# A minibinder against LYR motif-containing protein 4

The binder covers a helical face of LYR motif-containing protein 4 from flowering plants (Mesangiospermae), where lysines and arginines surround a hydrophobic patch. The binder has 65 residues and two helices. All structures and outcomes here reflect how a prediction model sees the interface, and none is a laboratory measurement.

Target sequence: MASTPSKSQILSLFRSLLRTARDFSDYNIREYTKRRTIDGFRHNRHVSDPSSIAAAYSDAESQLQIARRQVIVYSLYVPKLKSVMEIKHA

Starting binder: KEEEIERVKKLRDKNDAKFLRLLDEAEELAKETGDDEAVDEALEAIFEGYDEREEKIDELMDEVL

Each design mutates the working design, the best so far, and is compared with it. Mutated positions are always the binder's.

## Design 1

E to Y at position 27 is predicted to be tolerated. The helix 1 glutamate's salt bridge to target R15 gives way to ring packing, which may compensate, and contacts with target S8, L11 and S12 persist. The working design is unchanged.

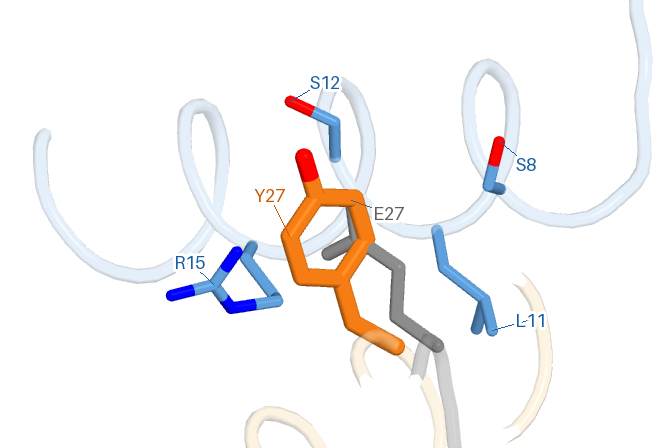
E to Y at position 27 beside target S8, L11, S12 and R15, with the old side chain gray, the new orange and target residues blue. Dashes in these pictures mark polar contacts in a single prediction; the discussion ignores those that don't recur across predictions.

## Design 2

A to L at position 17 outperforms the start in silico and becomes the working design. Alanine only grazes target R22, whereas leucine rests against it, displacing binder L20 from that contact. The longer side chain may suit arginine's aliphatic stem.

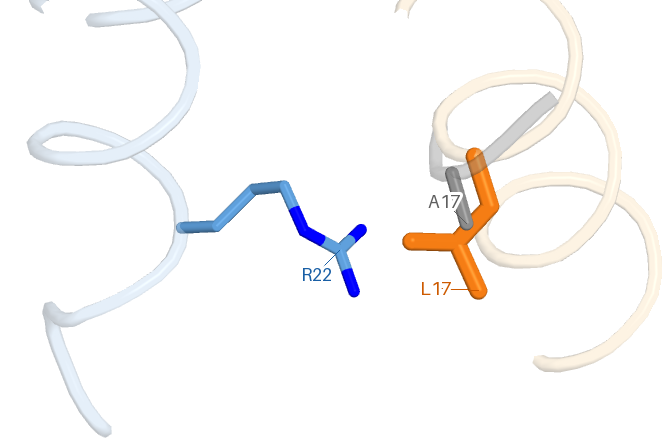
A to L at position 17, with target R22.

## Design 3

V to Y at position 39 with E to M at 54 is predicted to bind much more weakly. In helix 2, tyrosine meets target K7 as valine did, but methionine cannot keep the salt bridge to target K34. Binder R12 also loses target E31. Either mutation could be responsible.

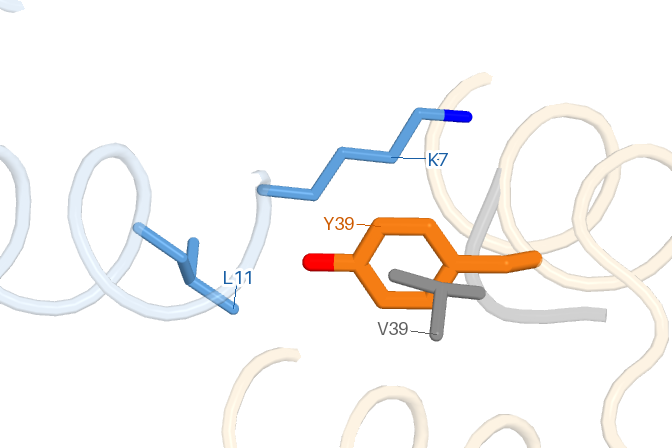
V to Y at position 39, near target K7 and L11.

## Design 4

The modelled interface deteriorates sharply with R to F at position 12, E to L at 27, D to G at 40 and E to V at 54. Salt bridges to target E31, R15, K7, R45 and K34 disappear, as does the hydrogen bond to target Y27. Losing so much charge pairing probably matters, though no mutation can be singled out.

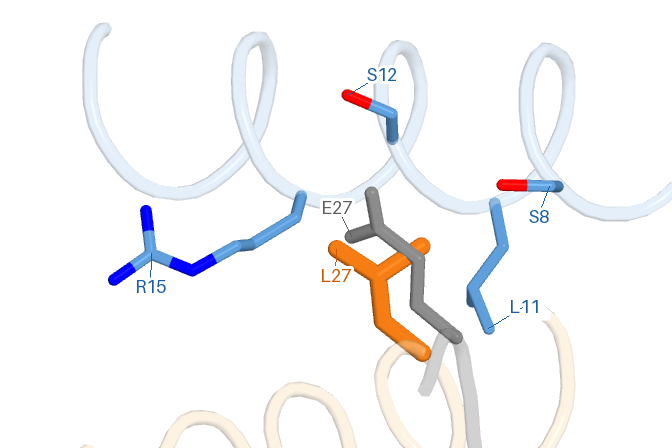
E to L at position 27, with target S8, L11, S12 and R15.

## Design 5

Combining D to K at position 16, F to D at 19, V to A at 39 and E to Q at 44 is predicted to be very damaging. Binder K16 pairs with target E31, and D19 takes over the salt bridge to target K34. Binder Q44 holds target R45 by a hydrogen bond instead of a salt bridge. The likeliest cost, though not isolated, is removing the F19 ring from target F14, L18 and I38.

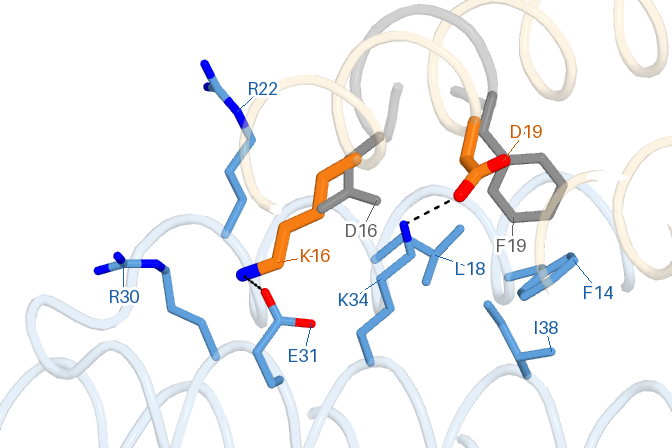
D to K at position 16 and F to D at 19, with target F14, L18, E31, K34 and I38.

## Design 6

D to Q at position 24 underperforms heavily in silico, and the binder can no longer be placed reliably. The aspartate formed a salt bridge with target R15. Glutamine is neutral, which suggests that the charge matters here.

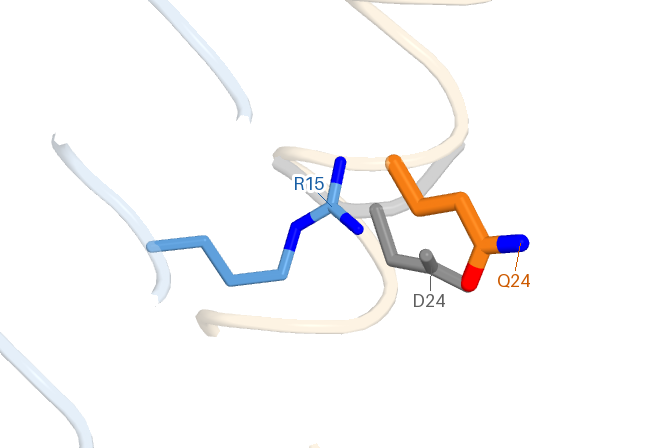
D to Q at position 24, with target R15.

## Design 7

L to F at position 23 is predicted to bind far worse. The ring keeps leucine's contacts with target F14 and R15 and adds L11 and F41. However, binder F19 loses target I38 and binder E27 loses target S8, so the extra bulk may unseat helix 1.

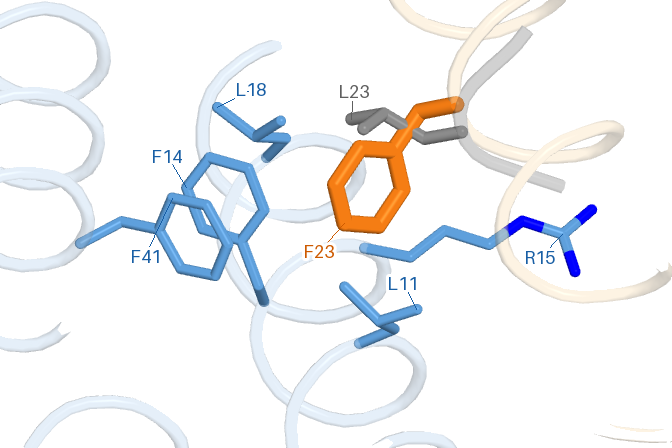
L to F at position 23, among target L11, F14, R15, L18 and F41.

## Design 8

R to M at position 12, V to I at 39, D to N at 51 and D to F at 58 together make the modelled interface deteriorate severely. Methionine gives up target Y27 and E31, asparagine drops the salt bridge to target R42, and binder E54 loses its bridge to target K34. The new hydrophobic side chains find little to touch, so the lost polar contacts probably go uncompensated.

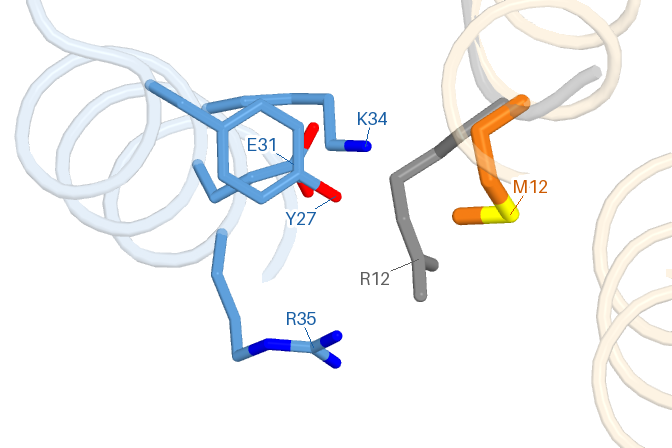
R to M at position 12, with target Y27, E31, K34 and R35.

## Design 9

V to E at position 39 is predicted to bind much more weakly. Glutamate adds a salt bridge to valine's contact with target K7, but binder E27 loses its packing against target S8, L11 and S12. The new pairing may come at the price of shifting helix 1.

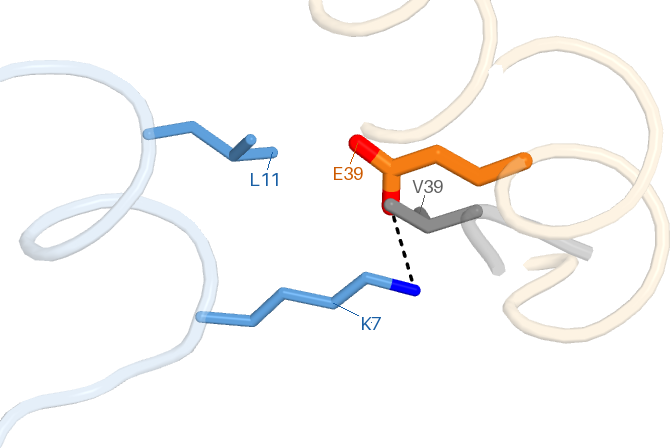
V to E at position 39, near target K7 and L11.

## Design 10

D to E at position 24 with E to D at 44 is predicted to be advantageous, and both mutations enter the working design. The acids keep their salt bridges to target R15 and R45 respectively, and binder D40 gains a backbone hydrogen bond with R45. The altered lengths may fit better, but their effects cannot be separated.

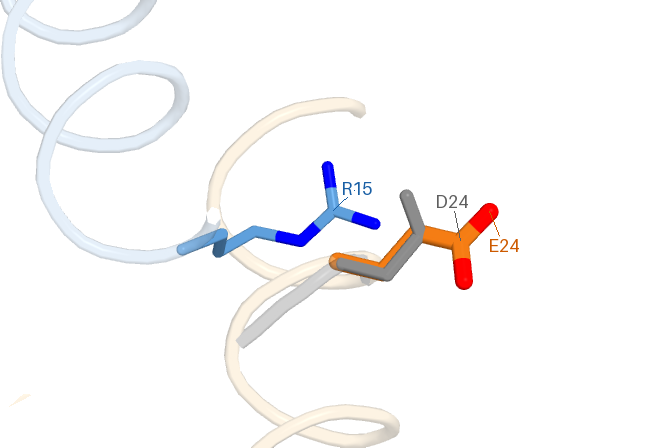
D to E at position 24, with target R15.

## Design 11

V to T at position 39 performs about the same in silico and is not adopted. Both side chains only brush target L11. Threonine's similar shape and lack of charge may explain the tolerance.

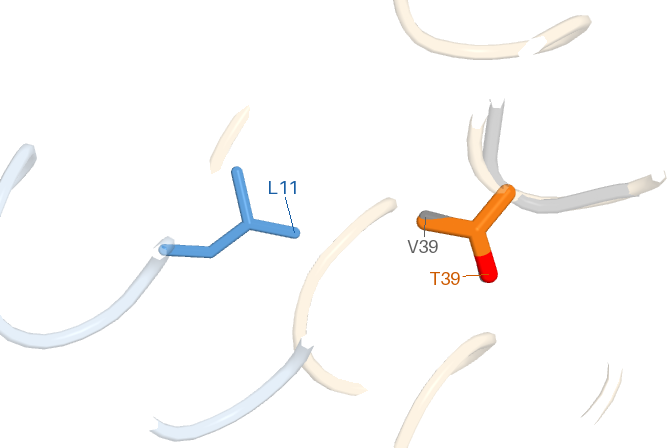
V to T at position 39, with target L11.

## Design 12

With R to A at position 7, L to F at 29, A to E at 45 and L to Q at 65, the binder is predicted to bind more tightly. All are carried forward. None of these positions touches the target consistently before or after, so contacts do not explain the gain. A more negative binder might suit this basic surface.

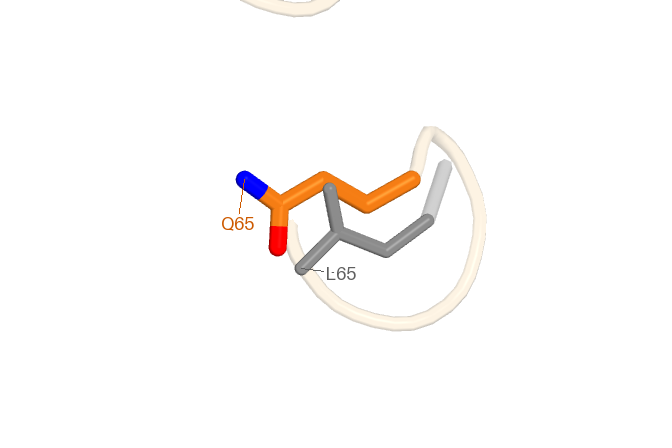
L to Q at position 65, with no target residue near enough to draw.

## Design 13

L to F at position 23 plus E to W at 27 underperforms by a wide margin in silico. Phenylalanine again reaches target L11, while tryptophan gains hydrogen bonding to target S8 but forfeits the R15 salt bridge. Binder L20 and A30 lose contacts. Design 7 suggests that F23 alone could account for the drop.

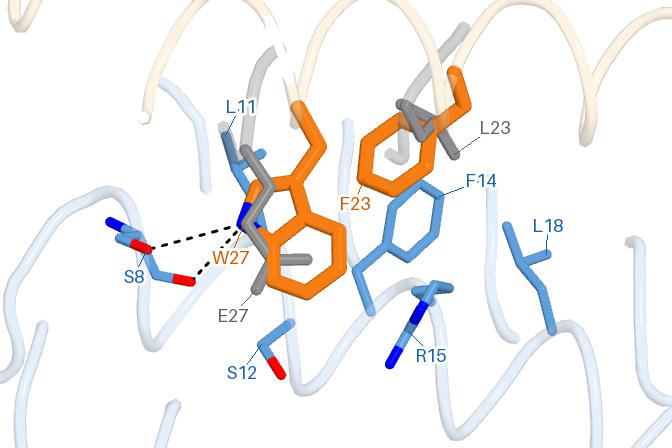
E to W at position 27 and L to F at 23, with target S8, L11, S12, F14 and R15.

## Design 14

F to L at position 47 leaves predicted binding essentially level. The helix 2 ring lay against target F14, F41 and R42, whereas leucine meets target R45. An aromatic seems dispensable here, though the working design retains it.

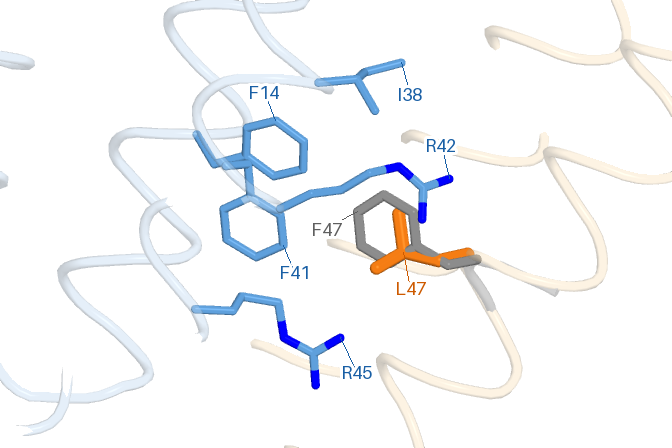
F to L at position 47, with target F14, F41, R42 and R45.

## Design 15

L to Q at position 17 is predicted to be tolerated, and leucine stays. Glutamine makes only glancing contact with target R22, as alanine did, so packing there may not fully explain the gain in design 2.

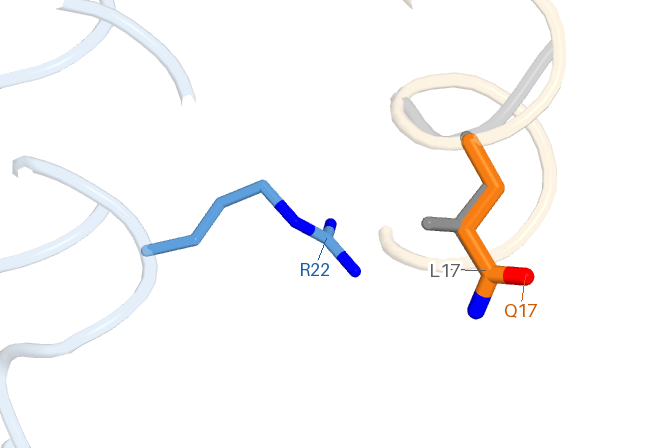
L to Q at position 17, with target R22.

## Design 16

F to Y at position 19 with D to Y at 44 is predicted to be highly damaging, and no dependable binding position emerges. One mutation adds a hydroxyl to the ring that faced target F14, L18 and I38. The other removes an acid paired with target R45. Either could be the cause.

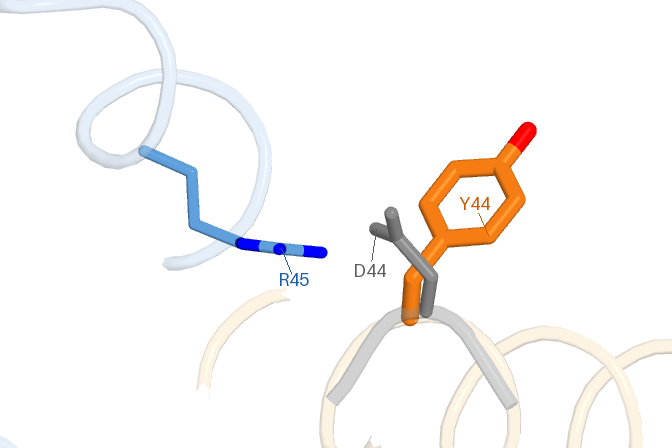
D to Y at position 44, laid onto the earlier design's pose, with target R45.

## Design 17

The modelled interface deteriorates greatly with F to W at position 19 and L to S at 23. Tryptophan reaches target R15 but leaves I38, while serine hydrogen-bonds to R15 and abandons target F14. Together they probably cover the hydrophobic patch less well.

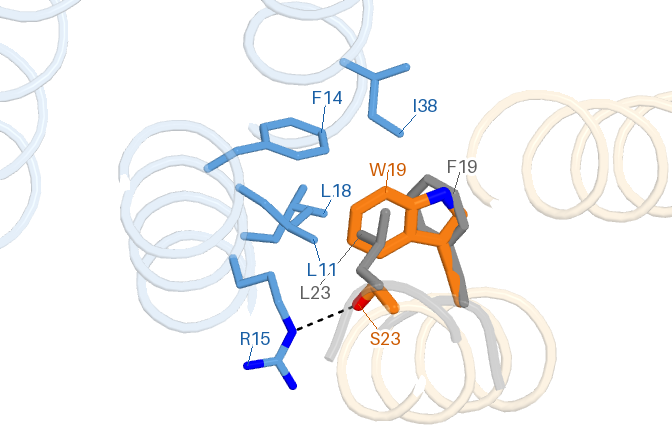
F to W at position 19 and L to S at 23, with target F14, R15, L18 and I38.

## Design 18

L to E at position 23 with E to D at 54 is predicted to bind far worse. Glutamate still touches target F14 and R15, but puts charge beside an aromatic ring without gaining a salt bridge. The shorter D54 loses its bridge to target K34. Both may contribute.

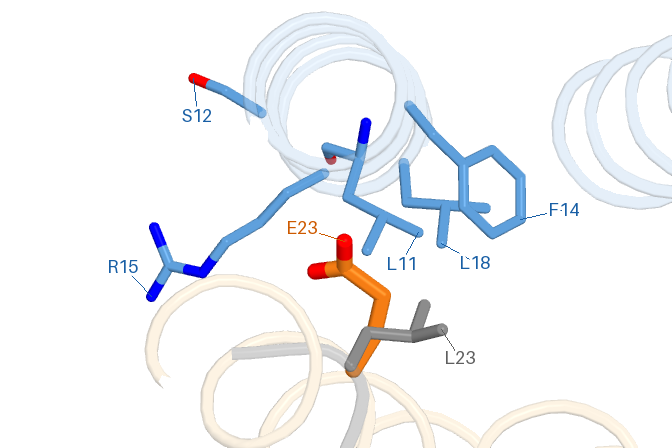
L to E at position 23, with target L11, F14, R15 and L18.

## The final design

Design 12 is the best overall, carrying the mutations of designs 2, 10 and 12. It far outperforms the start in silico, and its interface is predicted with confidence.

Final binder: KEEEIEAVKKLRDKNDLKFLRLLEEAEEFAKETGDDEAVDEALDEIFEGYDEREEKIDELMDEVQ

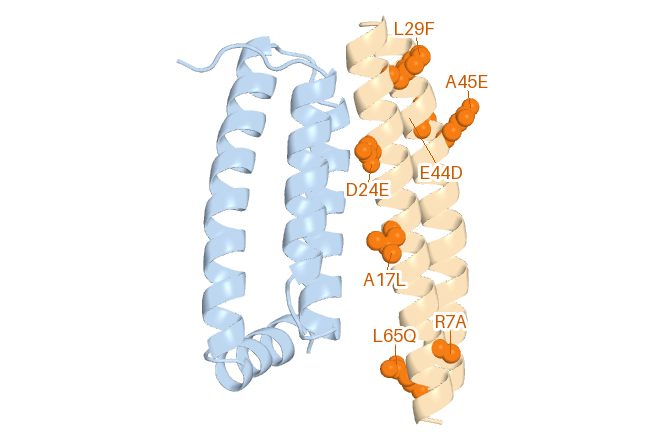
The final complex, with the target pale blue, the binder pale orange and side chains that differ from the start as orange spheres.

## What the target wants

The predictions favor a hydrophobic center ringed by acids. Binder F19 and L23 cover target F14, with F19 also reaching L18 and I38. Every design altering either fares much worse, although only F at 23 is tested alone.

Position 24 favors an acid facing target R15. The best design also pairs binder D40, D44, D51 and E54 with target K7, R45, R42 and K34, and binder R12 with target Y27 and E31. Evidence for these comes only from combined mutations.

Position 39 favors small, neutral V or T. Position 17 accepts L or Q, 27 accepts E or Y, and 47 accepts F or L.

The predictions argue against bulk or polarity at 19 and 23, neutralizing 24, glutamate at 39, and stripping out the surrounding salt bridges. An added contact can still accompany weaker predicted binding when neighboring contacts are lost.